The target is the bacterial addiction module toxin RelE.

Target sequence: MRVFVNKQFRRFSNENAISDDSLCKAVHEISIGLIHANLGGGIYKQRIARKGQGKSGGFRTIIFFKAHKTAFFILGFAKNAQDNLERNEVAGLKDLAGRMLSYDEKIIAIAVKDGALEEISCEQDVS

Starting binder sequence: MTEFVRRVARDFLRSGERSADAYRLVFLLFPGDEFDIEEEREGLREVLEERRDVLSEEEIEEILEEFLRVARRKRARRAQ

Folding the sequences together gives this model.
């Protein structure tokens, strides 16, 4: 299972002190069926606990996930910063998820080389 | 605009995803909070110009106008 963050999400995670271990945990939760919200089309909304704000003050993340293949962290939100994606934004995300979850290794490598995506290691590099 | 973002935009246009939806997907996800609106618009123009076989100049400008509207709204939300 390969896990990636995009440039926007990496900035968000750094600014909010969200560790790669927390991201790996969120992907694992999806893989075992502990799902906060399933938006359809391989898109999941998962919560990550926020340091110092209690559990209810956590972050929401949008993840494109395909079992046994890939997960992409796409967007992150502080709870009150944005309540929901607009309906048009959700439709756009579904189109994009279908394409990204189907991309082969060659396209993913381009994204990594360009810095649009960064691969994180959930089994080896987080320790 | 990065090469990956250009590729995503090309894939949308090639598959028949027209106009505003393609640029919304490209714009929502990859430039992040610190995007330069004019640089992203010019990058999108370059991609759209590759498809002049199916896009008129007027359609390209319409897509770019919608892109600007979304980009400015995204910038304004982040400022609040």
């Amino acid at each position: 299972m390969r896990v990636f963050v995009n440039k926007q999400f990496r900035r968000f995670s750094n600014e909010n002190a969200i560790s790669d271990d927390s991201l790996c945990k969120a992907v694992h939760e999806i893989s075992i069926g502990l799902i906060h919200a399933n938006l359809g089309g391989g898109i999941y909304k998962q919560r990550i606990a926020r340091k110092g704000q209690g559990k209810s003050g956590g972050f929401r993340t949008i993840i494109f996930f395909k079992a046994h293949k890939t997960a992409f962290f796409i967007l992150g939100f502080a709870k009150n910063a944005q309540d929901n994606l607009e309906r048009n934004e959700v439709a756009g995300l579904k189109d994009l998820a279908g394409r990204m979850l189907s991309y082969d290794e060659k396209i993913i490598a381009i994204a990594v080389k360009d810095g649009a995506l960064e691969e994180i290691s959930c089994e080896q590099d987080v320790s | 605009m990065t090469e990956f973002v250009r590729r995503v935009a090309r894939d949308f246009l090639r598959s028949g995803e027209r106009s505003a939806d393609a640029y919304r997907l490209v714009f929502l996800l990859f430039p992040g909070d610190e995007f330069d609106i004019e640089e992203e618009r010019e990058g999108l123009r370059e991609v759209l110009e590759e498809r002049r076989d199916v896009l008129s100049e007027e359609e390209i400008e319409e897509i770019l106008e919608e892109f600007l509207r979304v980009a400015r709204r995204k910038r304004a939300r982040r400022a609040q």

All structures and outcomes described here are computed predictions, with no measured affinities behind them.

## Mutant 1: Phe4Asp

The starting design is the first template. Phe4, in the binder's first helix, rests against the target's Tyr103, Ile107, Ala111 and Ala116 and makes a backbone hydrogen bond to Asp114. With Phe4Asp, predicted affinity is far lower, and the complex cannot be modelled reliably. The likely cause is that a short, charged side chain suits this largely nonpolar patch poorly.

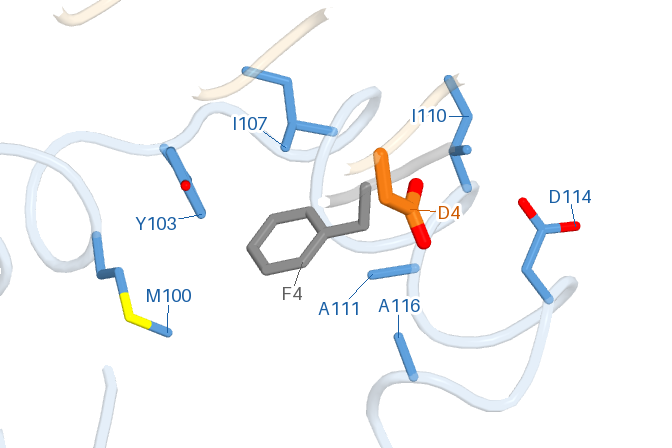
Phe4Asp beside the target's Tyr103, Ile107, Ala111 and Ala116, with the old side chain gray, the new one orange and target residues blue. In every panel, a dashed line is a polar contact in that particular model; the text goes by what most predictions agree on, which may be fewer bonds.

## Mutant 2: Phe4Met

Phe4Met replaces the same ring with a flexible, nonpolar chain. The mutant scores far below the template in predicted binding and finds no dependable placement. Hydrophobicity alone therefore seems insufficient at this position.

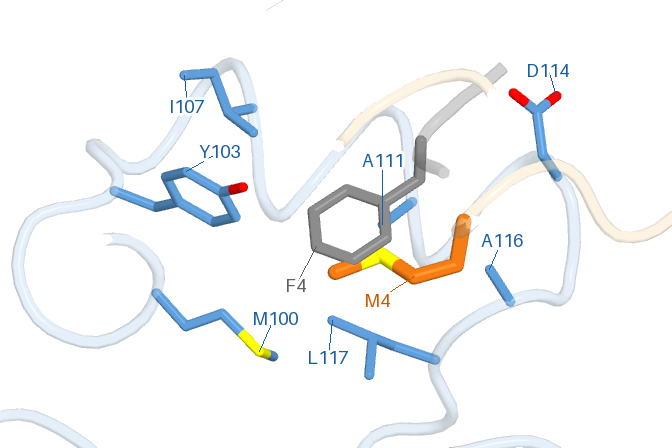
Phe4Met with the target's Tyr103, Ile107, Ala111 and Ala116.

## Mutant 3: Phe4Ile

Phe4Ile offers the patch around the target's Tyr103 and Ile107 a branched aliphatic side chain. This change is predicted to be severely damaging, again leaving the binding mode uncertain. Together, the three substitutions suggest that the patch needs the breadth and flat shape of the aromatic ring, and Phe4 stays.

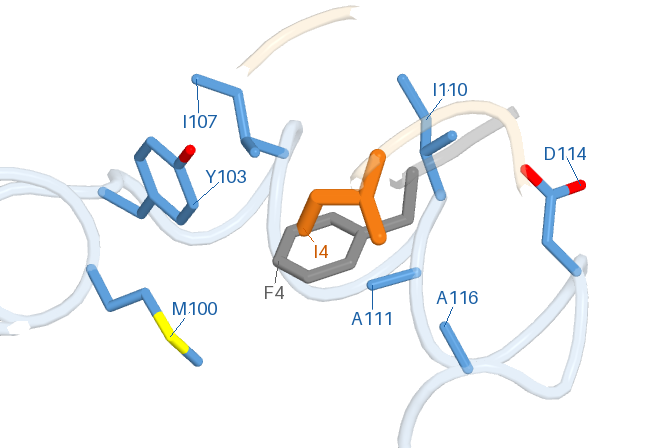
Phe4Ile with the target's Tyr103, Ile107, Ile110 and Ala111.

## Mutant 4: Glu3Ser/Leu25Gln/Arg77Lys

In the template, Glu3 lies against the target's Ile110 and makes a backbone hydrogen bond to Asp114, Leu25 in the second helix covers the target's Gly92, and Arg77 in the fourth forms a salt bridge with the target's Glu86. Glu3Ser/Leu25Gln/Arg77Lys is expected to reduce affinity greatly, and no trustworthy complex emerges. A polar glutamine may fit badly over the glycine, but the three effects cannot be separated.

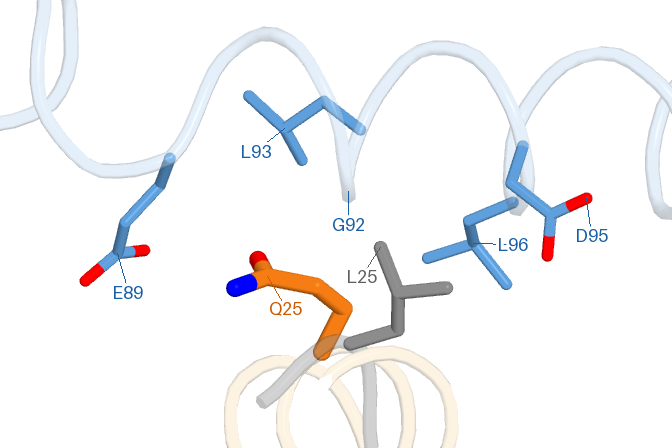
Leu25Gln with the target's Gly92, Leu93 and Leu96.

## Mutant 5: Phe12Glu

Phe12, further along the first helix, contacts the target's Leu96 and Arg99. Predicted affinity is much lower for Phe12Glu, whose position on the target is unresolved. Although glutamate could in principle pair with Arg99, it probably removes nonpolar cover from Leu96 and brings a negative charge near the target's Asp95.

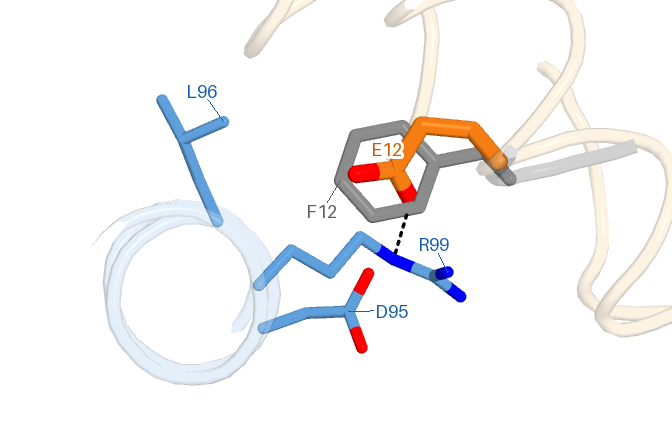
Phe12Glu with the target's Asp95, Leu96 and Arg99.

## Mutant 6: Leu25Pro/Phe30Ala/Glu34Arg

Leu25 sits over the target's Gly92, and Phe30 meets the target's Asn6, Leu96 and Met100, whereas the binder's loop residue Glu34 has no consistent partner. Leu25Pro/Phe30Ala/Glu34Arg scores below the template in predicted binding, without a reliable model of the complex. Proline may distort the second helix and alanine gives up a large nonpolar surface, though no single change can be blamed.

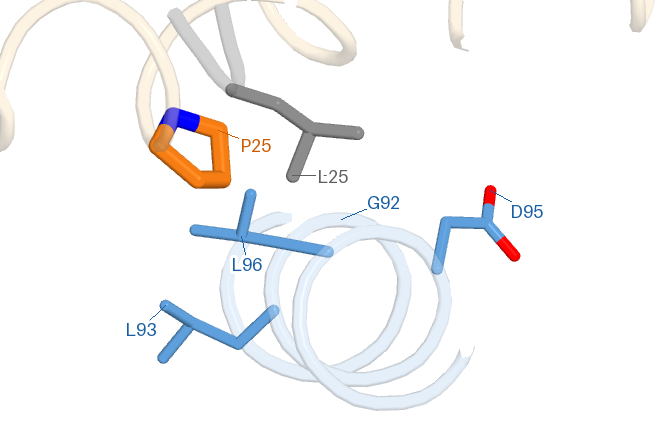
Leu25Pro with the target's Gly92, Leu93 and Leu96.

## Mutant 7: Arg7Ile

Arg7, one helical turn from Phe4, leans against the target's Ile107. Arg7Ile is predicted to be advantageous and becomes the template. The isoleucine contacts the target's Ile110 instead, and elsewhere the binder's Arg24 gains a salt bridge with the target's Glu89. A compact, uncharged residue plausibly suits these two target isoleucines better than a long, charged one.

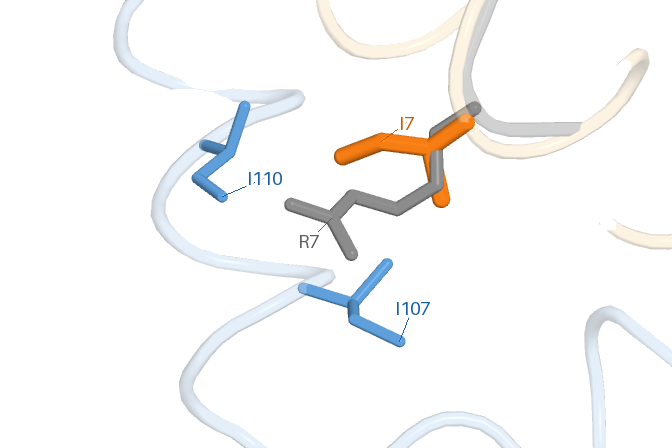
Arg7Ile with the target's Ile107 and Ile110.

## Mutant 8: Phe4Glu/Leu25Ala/Lys74Phe

Phe4Glu/Leu25Ala/Lys74Phe alters the ring beside the target's Tyr103, the leucine over its Gly92, and a fourth-helix lysine that pairs with its Glu89. Predicted affinity falls far below that of the template, and the docking is uncertain. Given the earlier substitutions at position 4, losing the ring could be explanation enough, although the other changes may contribute.

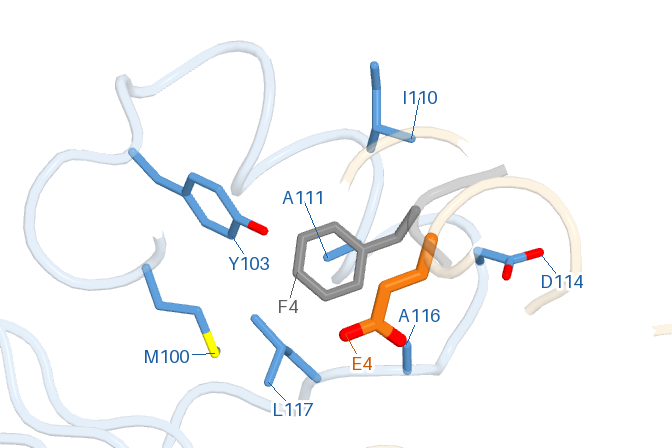
Phe4Glu with the target's Tyr103, Ile110, Ala111 and Ala116.

## Mutant 9: Leu28Phe/Pro31Ile/Lys74Arg

In the binder's second helix, Leu28 only grazes the target's Gln8, and Pro31 the target's Lys7, while the binder's Lys74 forms its salt bridge with Glu89. Leu28Phe/Pro31Ile/Lys74Arg is expected to enhance affinity greatly, and all three changes pass into the template.

Phe28 now lies firmly against Gln8, Ile31 remains at the margin of Lys7, and Arg74 preserves the salt bridge. The larger ring may fill space that leucine left open, and replacing proline may alter the end of the helix favorably, but this mutant isolates neither effect.

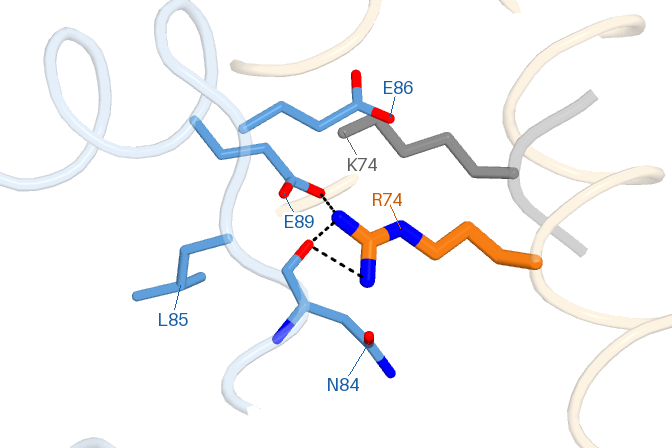
Lys74Arg with the target's Glu86 and Glu89.

## Mutant 10: Ile7Thr

The binder's Ile7 contacts the target's Ile110. Ile7Thr is predicted to be tolerated, scoring about level with the template, which is retained. Threonine just reaches the target's Tyr103, and the binder's Asp11 loses a backbone hydrogen bond to Arg99. The earlier gain at position 7 may thus owe more to removing arginine than to the particular packing of isoleucine.

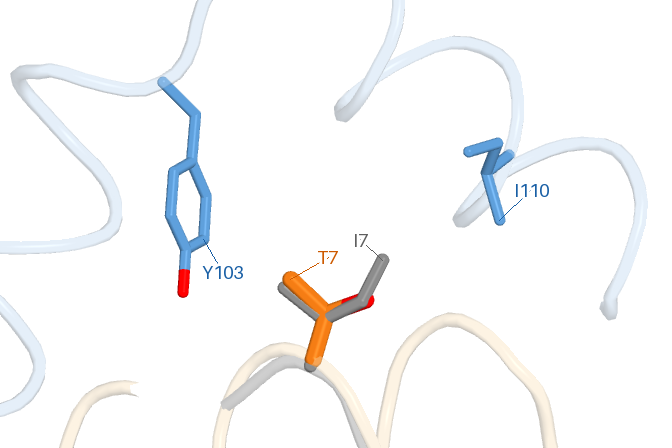
Ile7Thr with the target's Tyr103 and Ile110.

## Mutant 11: Arg73Lys

Arg73, in the binder's fourth helix, makes only glancing contact with the target's Glu86. Arg73Lys leaves predicted affinity essentially unchanged and is not adopted. The lysine has no lasting target partner, which suggests that the original contact contributes little.

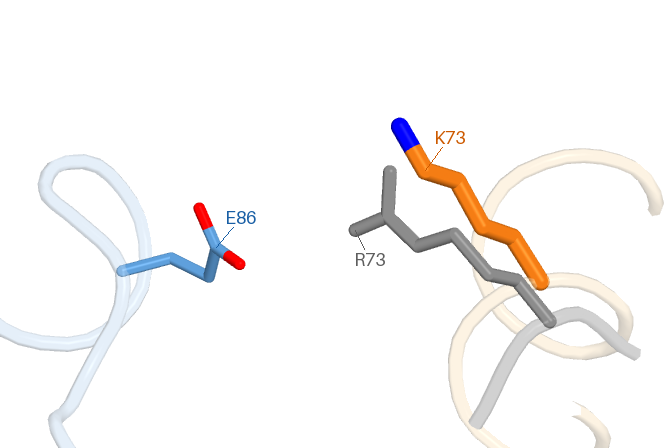
Arg73Lys with the target's Glu86.

## Mutant 12: Ser19Gln

Ser19, in the loop between the binder's first two helices, brushes the target's Asn88. Ser19Gln is predicted to be strongly damaging. Glutamine lightly touches the target's Asp95 instead. Elsewhere, the binder's Arg24 loses its salt bridge with Glu89 and Phe28 its packing against Gln8, although Leu29 gains a backbone hydrogen bond to Asn6 and Asp21 escapes the like charge of Glu89.

The local contacts do not explain so large an effect. Serine may help to set the start of the second helix, so that replacing it shifts the residues that follow.

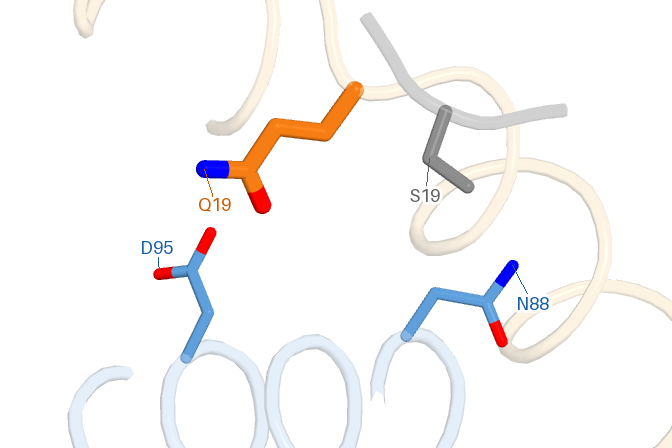
Ser19Gln with the target's Asn88 and Asp95.

## Mutant 13: Asp11Glu

Asp11, in the binder's first helix, lies against the target's Arg99, makes a backbone hydrogen bond with it, and also hydrogen bonds to Tyr103. Predicted affinity for Asp11Glu is about the same, so the template keeps aspartate. Glutamate preserves these interactions and adds packing against Tyr103, while the binder's Val8 loses its own contact with that ring. One contact appears simply to replace another.

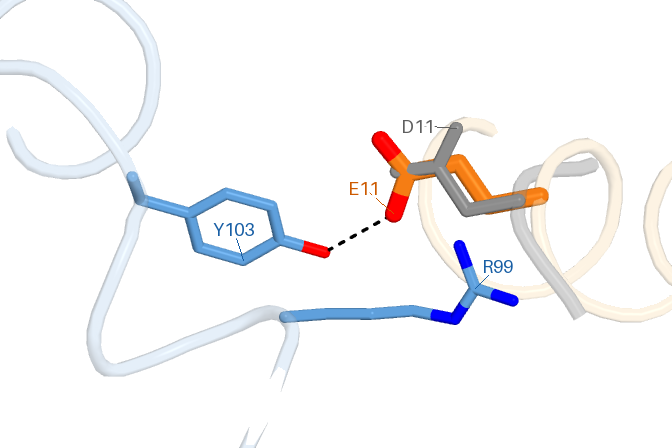
Asp11Glu with the target's Arg99 and Tyr103.

## Mutant 14: Arg74Ser

The binder's Arg74 forms a salt bridge with the target's Glu89. Arg74Ser is predicted to be tolerated, with no clear gain or loss, and the template stands. Serine makes no persistent contact with the target, so the bridge seems dispensable, perhaps because the binder's Arg24 also pairs with Glu89 in the template.

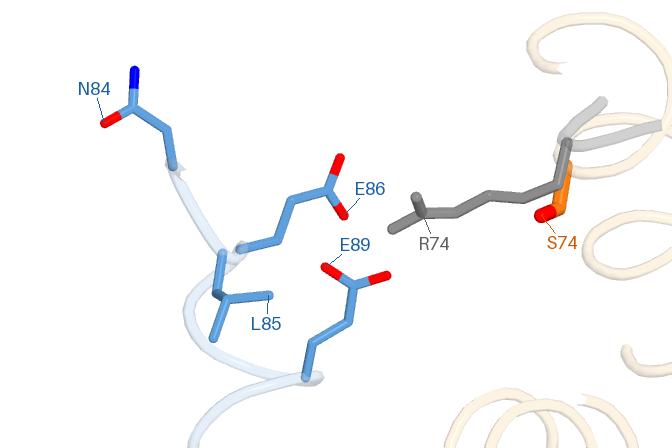
Arg74Ser with the target's Glu86 and Glu89.

## Mutant 15: Arg74Lys

Arg74Lys restores the starting residue opposite the target's Glu89. The mutant scores on a par with the template in predicted binding, and arginine is kept. Lysine bridges to both Glu86 and Glu89, without evident benefit. This reversal implies that the large gain in mutant 9 comes from Leu28Phe, Pro31Ile or the two together.

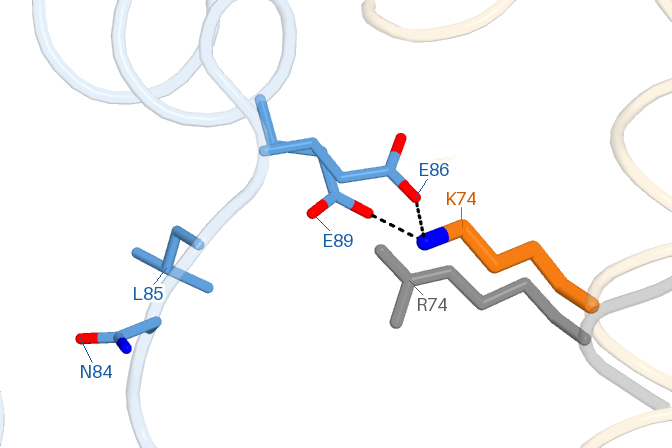
Arg74Lys with the target's Glu86 and Glu89.

## Mutant 16: Val8Met

Val8, in the binder's first helix, sits against the target's Tyr103. Val8Met is expected to reduce affinity and is not carried forward. Methionine retains Tyr103 and also reaches the target's Leu96 and Met100, so lost contacts do not account for the result. The longer chain may crowd the site or pay a price for giving up its flexibility.

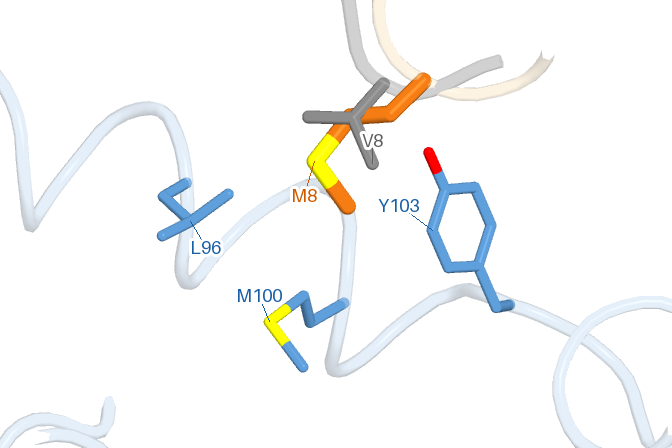
Val8Met with the target's Leu96, Met100 and Tyr103.

## Mutant 17: Phe12Met

In the current template, Phe12 contacts the target's Asp95, Leu96 and Arg99. Predicted affinity is higher with Phe12Met, which becomes the template. Methionine retains only Arg99, but other binder residues benefit: Phe4 reaches Ile110, Asp11 gains a salt bridge with Arg99, Leu29 makes a backbone hydrogen bond to Asn6, and Asp21 is no longer close to Glu89.

A slimmer side chain may let the helices settle more closely on the target. Unlike the glutamate of mutant 5, it remains nonpolar beside Asp95 and Leu96.

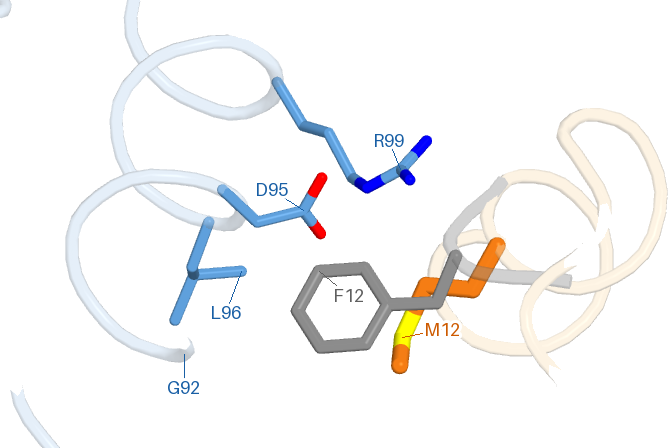
Phe12Met with the target's Asp95, Leu96 and Arg99.

## Mutant 18: Ser15Asp

Ser15, at the end of the binder's first helix, hydrogen bonds to the target's Arg99. Ser15Asp is predicted to be neutral and is not adopted. Aspartate forms a salt bridge with Arg99, but the binder's Asp11 loses both its salt bridge and its backbone hydrogen bond to that residue. Meanwhile, the binder's Phe4 reaches Met100 and its Glu17 moves clear of Asp95. The two aspartates seem to compete for one arginine, leaving no net gain.

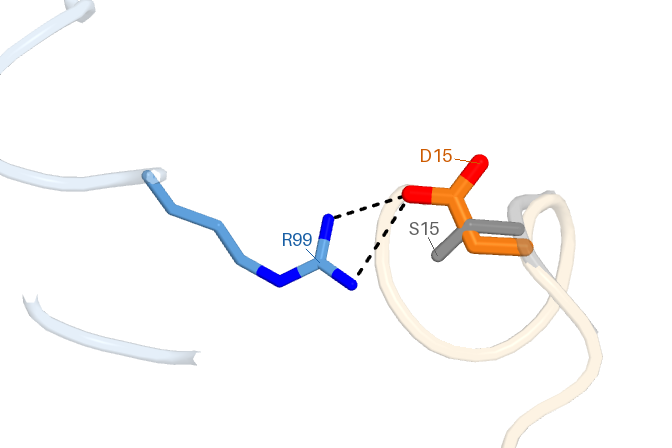
Ser15Asp with the target's Arg99.

## Mutant 19: Phe4Leu/Val8Ala/Val26Ile

Phe4 now spans the target's Tyr103, Ile107, Ile110, Ala111 and Ala116, Val8 adjoins Tyr103, and Val26 in the second helix skims the target's Leu96. Phe4Leu/Val8Ala/Val26Ile scores far below the template in predicted binding and yields no credible complex. Shrinking two neighboring side chains probably leaves the surface around Tyr103 poorly covered. This agrees with the other replacements of Phe4, though the individual effects are not resolved.

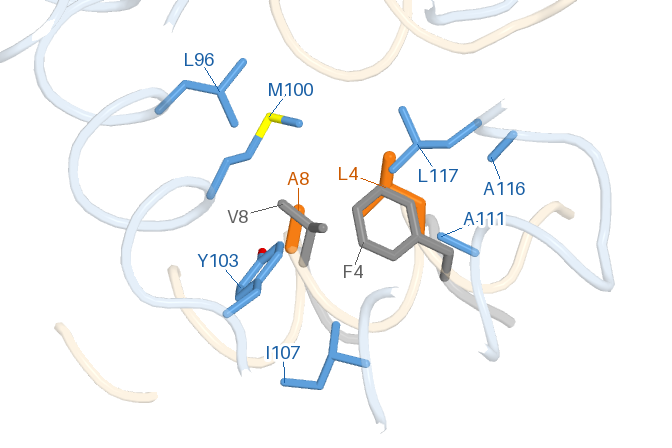
Phe4Leu and Val8Ala with the target's Met100, Tyr103, Ile107 and Ala116.

## The final design and what the target favors

The best design is mutant 17, which carries Arg7Ile/Phe12Met/Leu28Phe/Pro31Ile/Lys74Arg. Its predicted affinity is far higher than that of the starting design, and its interface is modelled with confidence.

Final binder sequence: MTEFVRIVARDMLRSGERSADAYRLVFFLFIGDEFDIEEEREGLREVLEERRDVLSEEEIEEILEEFLRVARRRRARRAQ

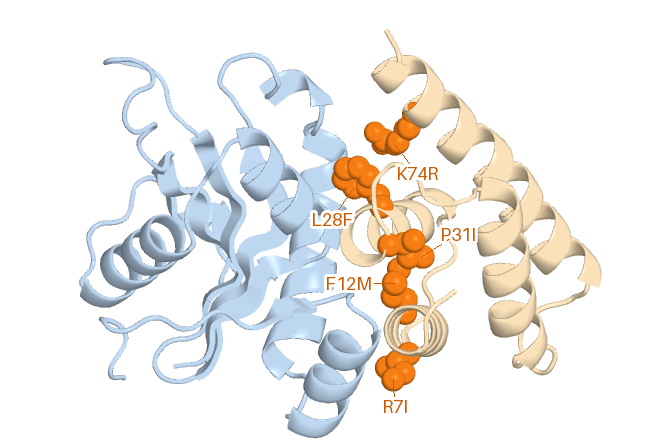
The final complex, with the target pale blue, the binder pale orange and the side chains that differ from the start as orange spheres.

The predictions favor, above all, phenylalanine at binder position 4, against the target's Tyr103, Ile107, Ile110, Ala111 and Ala116. Along the same helix, they favor a compact, uncharged residue at 7, valine over methionine at 8, and methionine at 12. Either acidic residue serves at 11, facing the target's Arg99 and Tyr103, while a second acid at 15 adds nothing.

On the second helix, the predictions favor the pair Phe28 and Ile31, beside the target's Gln8 and Lys7. The binder's Leu25, Leu29 and Phe30 cover the target's Gly92, Ile74, Leu75, Leu96 and Met100 and appear worth keeping, although none is tested alone. The fourth-helix contacts at positions 73 and 74 seem to matter little.

The changes to avoid, on these predictions, are acidic or aliphatic replacements for Phe4, glutamate at 12 and glutamine in place of the loop residue Ser19. Extra contacts or salt bridges do not by themselves raise predicted affinity against this target, which appears to reward side chains of the right size and shape for its nonpolar surface.